Biochemist: This site asks a binder to satisfy the backbone hydrogen bonds of an exposed strand while accommodating a mixture of charged, polar and greasy side chains. It belongs to the trehalose operon transcriptional repressor of Weissella viridescens.

The target sequence, possibly a single domain, is MGLEIDYAIKTLTVELADADDRRYMQIPAYAPVVVVRSKTYLKDSAVVSYTESRHRADRFSSVILLKGIKREGI

The starting design, an 80-residue minibinder, is PLTIDELLALYRREGARAALRAAMRRAASHPPGSPEYDESEDFMALVVADEAEREGEEVEIPLPSEDGQFYFRLRRLERQ

Backbone model:
């Protein structure tokens, strides 16, 4: 599997805990859950991969690295 | 935690279960949204998609973290 990532689109939402959330994260019913859904695009093909991660809201933080844009001209 | 190349080698050698568990440990070792986390997530998604294509069926695998802070729900296709 030759992975060469082009970009990803991530959607972050807050939902209320369902049965699986309660089981896997041991949180009460209707506790807030941060849900991150991701679509990933590969350079060699227009393949869309989907993932979903579900996080305890009281333990979620996200770090995003943003690279500077290289100046060309002007 | 293993590099992406080591995860690929593990997948080829030991199969999907070993590779997914190792990728989860890598993801859990980095903040959500970091390059290493995102790479691990994408690797997991591609392994599940590859396995589902070979098996000809939907595959849903829950991958919880060891500390119960989060988990992945992996499928080949998502509905909205």
């Amino acid at each position: 599997m030759g992975l060469e990532i082009d970009y990803a689109i991530k959607t972050l939402t807050v939902e209320l805990a369902d049965a699986d959330d309660r089981r896997y994260m041991q949180i009460p019913a209707y506790a807030p859950v941060v849900v991150v859904r991701s679509k990933t695009y590969l350079k060699d093909s227009a393949v869309v991969s989907y993932t979903e991660s579900r996080h305890r809201a009281d333990r979620f933080s996200s770090v995003i690295l943003l690279k500077g844009i290289k100046r060309e001209g002007i | 935690p293993l590099t992406i190349d080591e995860l690929l080698a593990l997948y080829r050698r030991e199969g999907a279960r070993a590779a997914l568990r190792a990728a989860m440990r890598r993801a859990a070792s980095h903040p959500p949204g970091s390059p290493e986390y995102d790479e691990s997530e994408d690797f997991m998604a591609l392994v599940v998609a590859d396995e589902a294509e070979r098996e000809g069926e939907e595959v849903e695998i829950p991958l919880p973290s060891e500390d119960g802070q989060f988990y992945f729900r992996l499928r080949r296709l998502e509905r909205q």

Structural biologist: All the structures and binding effects here are computed predictions, and none is measured. Each design is made from the running best and compared with it.

Biochemist: What does E78R do? The binder's E78, on its second strand, has no stable contact with the target.

Structural biologist: Predicted binding stays about the same, so the edit is not kept. The arginine finds no lasting partner either, which probably explains why reversing the charge matters so little.

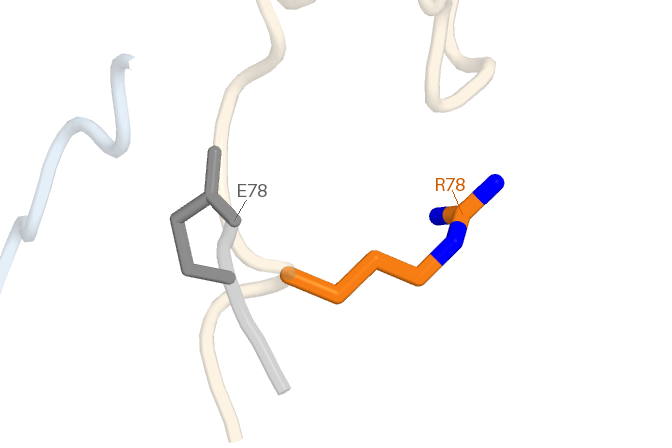
E78R, overlaid on the new pose, has the old side chain in gray and the new in orange; target residues, blue in other close-ups, are too distant to appear. The close-ups each come from a single predicted structure, whose polar contacts are dashed; the text goes by what most predictions agree on, which may be fewer bonds.

Biochemist: And Q69S? This loop glutamine lies against the target's R59 and pairs its backbone with R56.

Structural biologist: The prediction hardly moves, and Q69 stays. Serine keeps both interactions, as seems reasonable for a hydrogen bond that involves only backbone atoms.

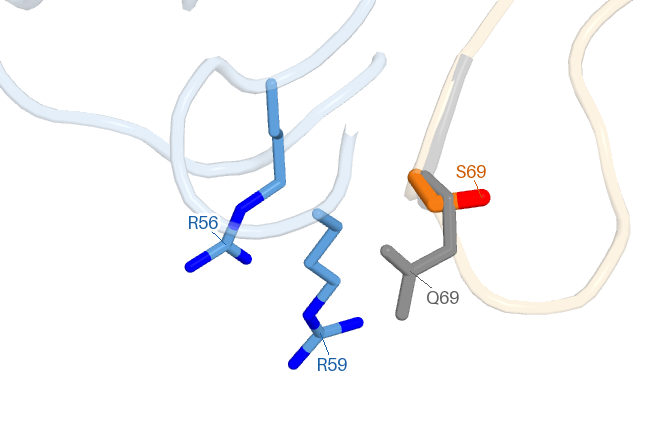
Q69S is shown with target residues R56 and R59.

Biochemist: In the binder's third helix, Y37 only grazes the target's S53 and H55. What about Y37R?

Structural biologist: That is predicted to weaken binding. Arginine just brushes H55, and although the helix gains contacts farther along, the binder's E41 loses its hold on the target's T51. The tyrosine may help set how the helix sits.

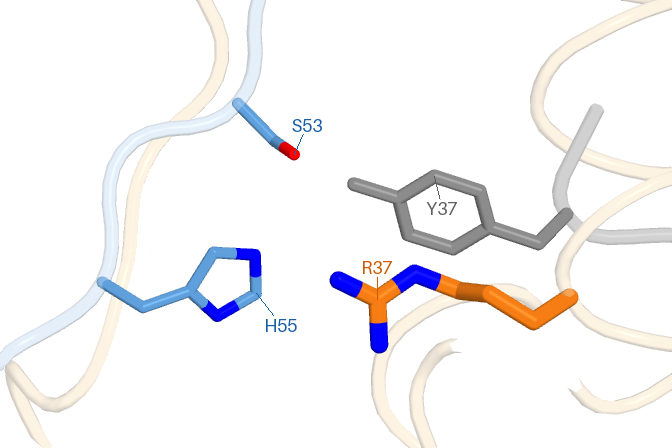
Y37R is shown beside the target's S53 and H55.

Biochemist: How about E41K+E78D? The binder's E41 forms a salt bridge with the target's K10 and hydrogen-bonds to T51, while E78 has no regular partner.

Structural biologist: The pair is predicted to weaken binding. The new lysine still touches T51, but loses the hydrogen bond and puts positive charge beside K10. The aspartate remains unengaged. Repulsion is the likely cause, though neither edit is tested alone.

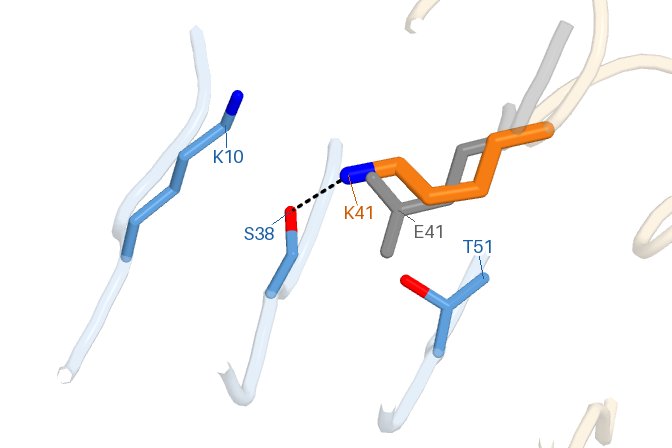
E41K is shown with the target's K10, S38 and T51.

Biochemist: Y37L+E78Y changes the tyrosine near the target's S53 and H55 along with that free glutamate. What happens?

Structural biologist: Binding is predicted to weaken. Neither new residue settles against the target, and the binder's P31 and P32 lose contacts around the target's S62 and V63. Removing Y37 is a plausible cause, given Y37R, but the edits are not separated.

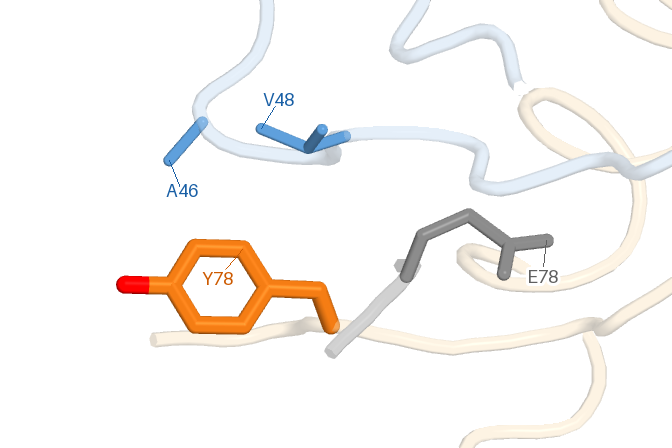
E78Y, with the old binder overlaid on the new pose, appears near the target's A46 and V48.

Biochemist: On the second strand, the binder's F72 rests on the target's S53. What does F72E give?

Structural biologist: It is predicted to weaken binding greatly. Glutamate only skims the target's T51, E52 and S53. A broad nonpolar ring probably covers this strand better than a carboxylate, which is costly to take out of water and sits near the acidic E52.

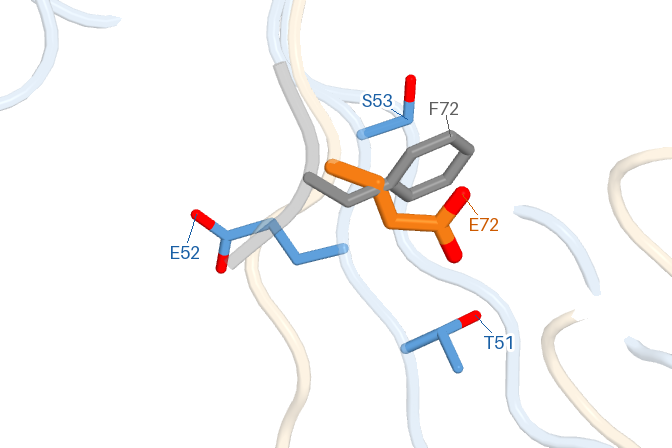
F72E is shown against target residues T51, E52 and S53.

Biochemist: And F70L, where the binder's ring leans on the target's H55?

Structural biologist: Modelled binding is essentially unchanged, so the starting design remains the running best. Leucine also reaches H55, suggesting that nonpolar bulk can serve here without an aromatic ring.

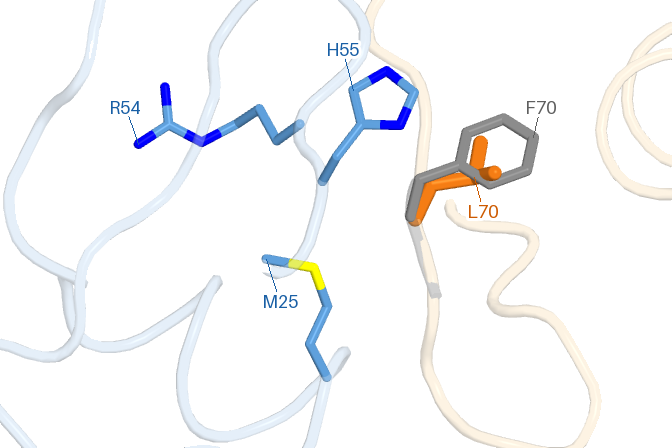
F70L appears with the target's M25, R54 and H55.

Biochemist: What about G33L+P62E? The binder's loop G33 lightly touches the target's S62, V63 and I64, and its first-strand P62 sits against the target's Y24.

Structural biologist: Together they are predicted to strengthen binding, and this design becomes the running best. Leucine reaches the target's V36. Glutamate keeps the Y24 contact and adds a hydrogen bond to it, despite lying near the target's acidic D20. The binder's Y37 now hydrogen-bonds to the target's S53 and H55, while some loop contacts with V63 go. Added nonpolar burial and hydrogen bonding could both contribute, so neither edit gets sole credit.

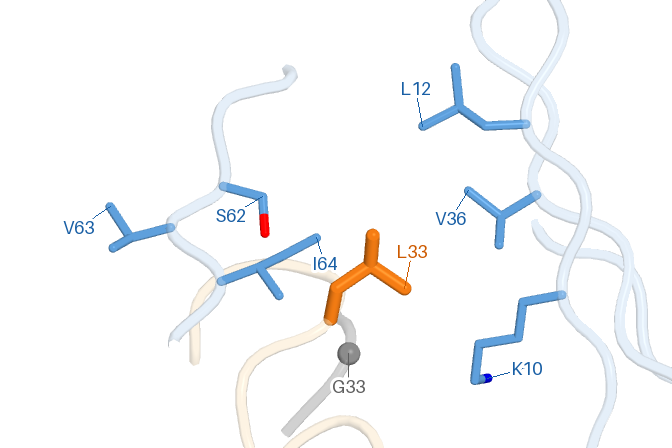
G33L is shown among the target's K10, L12, V36, S62, V63 and I64.

Biochemist: With those in place, what does Q69L do to the binder's contacts with the target's R56 and R59?

Structural biologist: No real change in binding is predicted, and the edit is dropped. Leucine preserves both contacts, as serine does, so side-chain identity seems to matter little here.

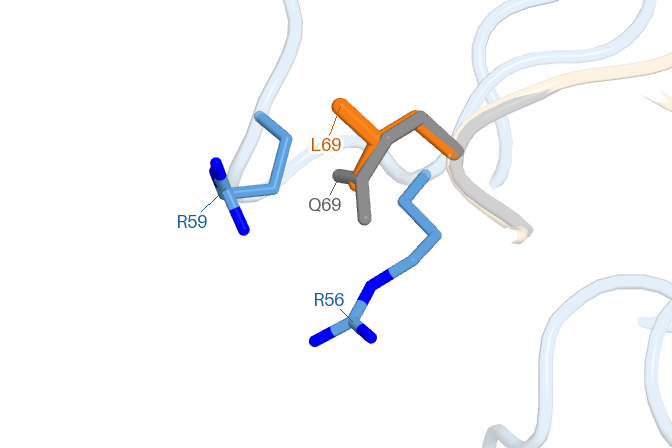
Q69L appears beside the target's R56 and R59.

Biochemist: And F70G+L77R? The binder's F70 contacts the target's H55, while its L77 lies on the target's V48 and Y50 and pairs backbones with V48.

Structural biologist: This design is predicted to weaken binding sharply. Glycine scarcely reaches H55, and arginine retains the backbone bond but loses the packing. Both edits remove nonpolar contact, and glycine may also loosen the strand, but their shares are unknown.

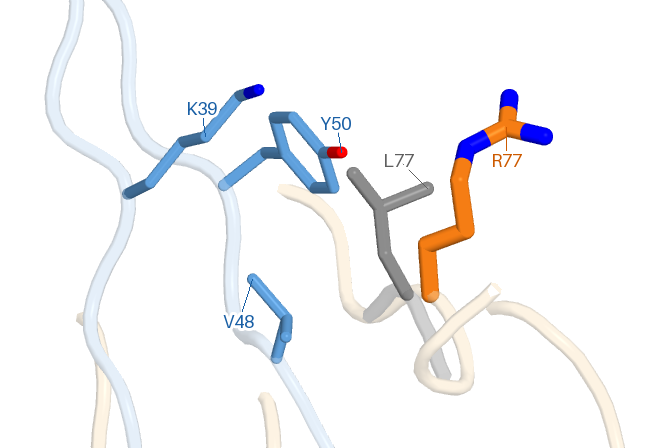
L77R is shown with the target's K39, V48 and Y50.

Biochemist: The binder's L74, on that same strand, covers the target's T51. What follows from L74K?

Structural biologist: The edit is predicted to weaken binding. Lysine leaves T51 and only brushes the target's E52, and the binder's third helix loses hydrogen bonds to the target's S49, T51 and S53. Leucine may support a snug junction of strand, helix and target that a charge disrupts.

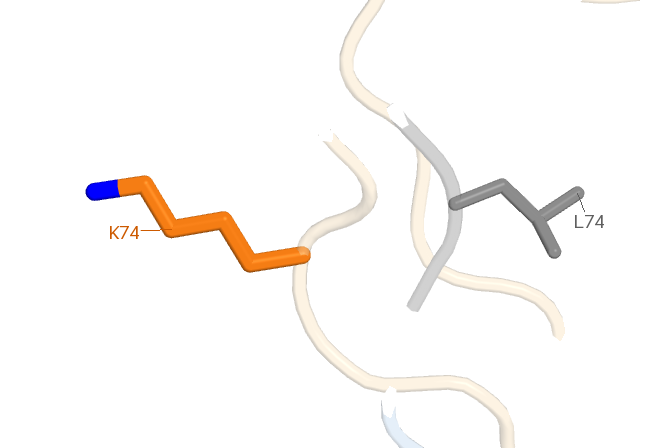
L74K is shown with the old binder overlaid on the new pose and no target residue near enough to draw.

Biochemist: What about Y71W? The binder's Y71 nestles among the target's D20, D21, Y24, M25 and R54, hydrogen-bonding to D21 and R54.

Structural biologist: It is predicted to strengthen binding and joins the running best. Tryptophan contacts D20, Y24, M25 and R54, keeping a hydrogen bond to D21 and the backbone pairing with R54. Some polar contacts go, including the salt bridge from the binder's R73 to the target's D18. The larger ring probably fills this space between helix and strand better while still offering a hydrogen-bond donor.

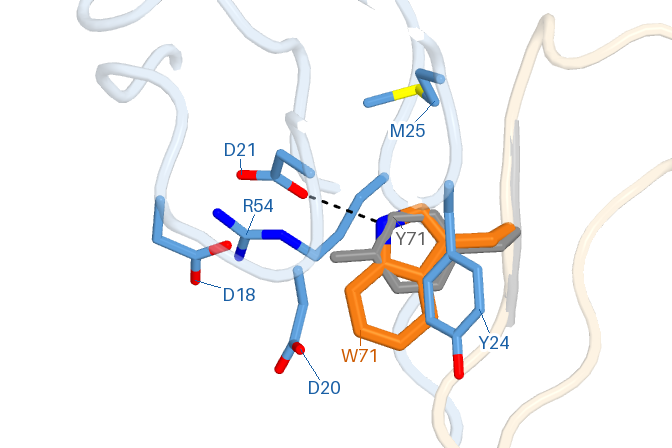
Y71W is shown among the target's D18, D20, D21, Y24, M25 and R54.

Biochemist: Then F72N+R73Y? The binder's F72 now lies over the target's T51, E52 and S53. Its R73 forms salt bridges with the target's D20 and E52 and pairs backbones with E52.

Structural biologist: Binding is predicted to weaken severely. The binder cannot be placed reliably, so there are no trustworthy new contacts to explain it. Losing nonpolar cover and complementary charge together is only a possible reason.

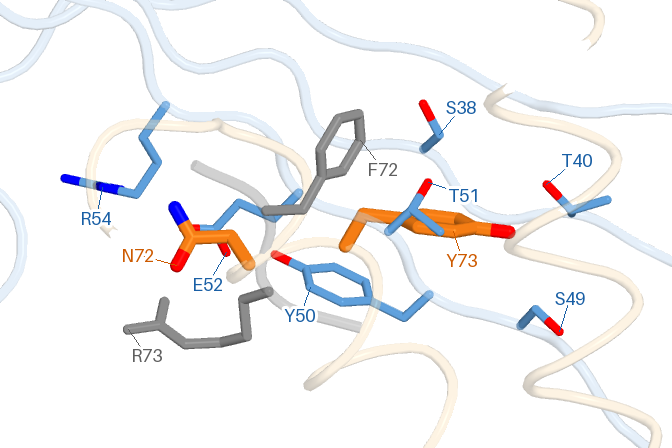
F72N+R73Y, overlaid on the earlier pose, appears with target residues including Y50, T51, E52 and R54.

Biochemist: The binder's R76, also on the second strand, touches the target's V47. How does R76A fare?

Structural biologist: This edit is predicted to strengthen binding and is carried forward. Alanine itself makes little contact, but the binder's E53 now meets V47, and its E78 and L8 reach the target's A46 and M1, respectively. A few other contacts disappear. Removing a long, charged side chain may let its neighbors settle, though the contacts give no clear explanation.

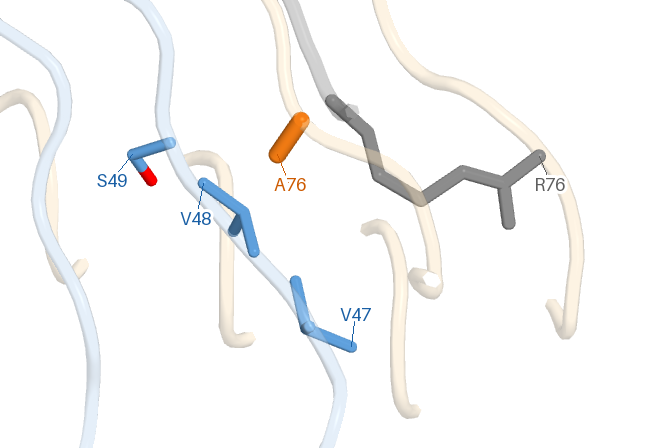
R76A is shown beside the target's V47, V48 and S49.

Biochemist: What of E53L+Q69L? The binder's helical E53 hydrogen-bonds to the target's S45 and touches V47, and the glutamine still meets the target's R56 and R59.

Structural biologist: Predicted binding is about level, so neither is kept. The binder's L53 gives up the hydrogen bond and lies against the target's L3 and V47, perhaps an even trade. Its L69 preserves the existing contacts.

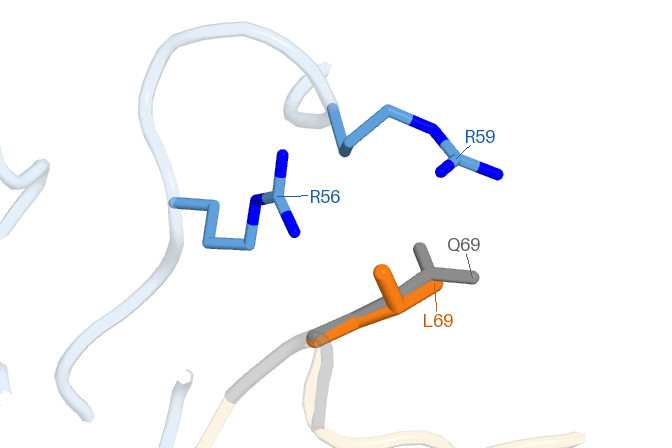
Q69L is shown with the target's R56 and R59.

Biochemist: And D42E, where the binder's third helix meets the target's I5?

Structural biologist: The computed effect is negligible, and D42 stays. Glutamate keeps the same charge and the I5 contact, so the extra length apparently adds nothing useful.

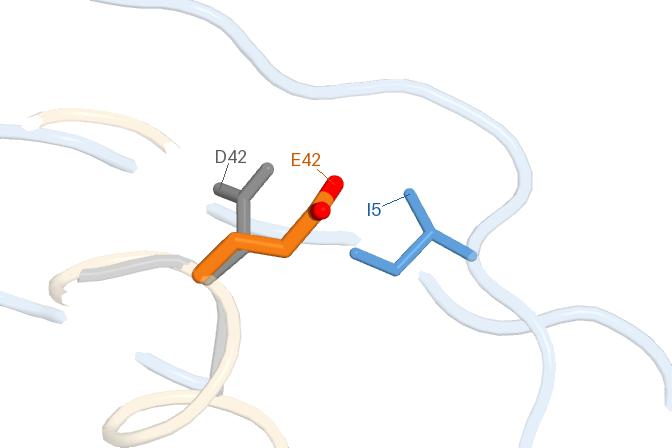
D42E appears next to the target's I5.

Biochemist: How does L74F+L77I compare? The first leucine covers the target's T51, and the second touches Y50 and pairs backbones with V48.

Structural biologist: The combination is predicted to weaken binding. Phenylalanine still meets T51, while isoleucine keeps the backbone bond but loses Y50. The third helix sheds the same hydrogen bonds as with L74K. Shape therefore seems to matter as well as greasiness, though either edit could be responsible.

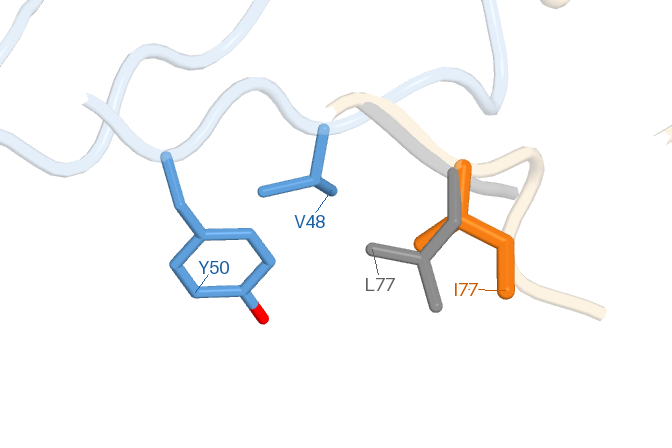
L77I is shown with the target's V48 and Y50.

Biochemist: The binder's A49, in the third helix, makes only glancing contact with the target's L3, L42, V47 and S49. What does A49Y do?

Structural biologist: It is predicted to weaken binding. Tyrosine does press against the target's L3, L42 and V48, but the binder's L46 loses the target's M1, and its E53 loses the target's S45 and V47. The ring may wedge the helix away from those partners.

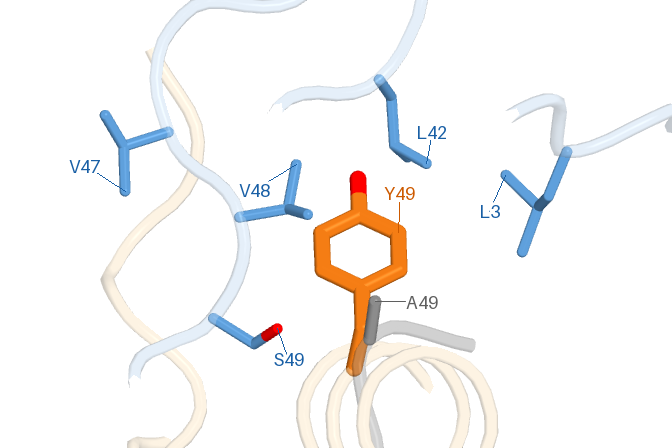
A49Y is shown among the target's L3, L42, V47, V48 and S49.

Biochemist: Which design comes out best overall?

Structural biologist: The one carrying G33L+P62E+Y71W+R76A. It is predicted to bind far more strongly than the starting design, and its interface is modelled with confidence.

Its sequence is PLTIDELLALYRREGARAALRAAMRRAASHPPLSPEYDESEDFMALVVADEAEREGEEVEIELPSEDGQFWFRLRALERQ

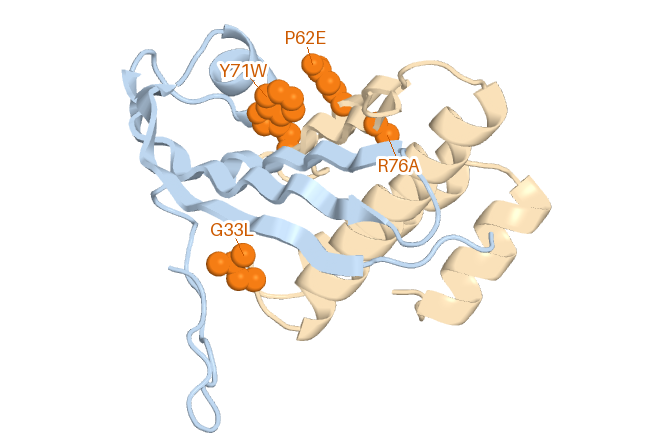
The whole final complex shows the target in pale blue and the binder in pale orange, with side chains that differ from the start as orange spheres.

Biochemist: So what does this target want from a binder?

Structural biologist: The predictions favor a binder strand that pairs its backbone along the target from A46 to R56. On that strand, they favor tryptophan at 71 beside the target's Y24 and M25, phenylalanine or leucine at 70 against H55, and phenylalanine at 72 over S53. The best design also retains R73 opposite the target's D20 and E52, leucines at 74 and 77 against the target's T51 and Y50, and a small alanine at 76.

Alongside the strand, the predictions favor keeping the binder's Y37 near the target's S53 and H55, and an acidic residue at 41 facing K10. The binder's L33 and E62, which reach the target's V36 and Y24, are supported only as a pair. Binder positions 42, 69 and 78 tolerate the single edits tried.

The predictions argue against charge at binder positions 72 and 74, a bulky ring at 49 and, probably, positive charge beside the target's K10. An added contact is best judged together with the neighboring contacts it costs.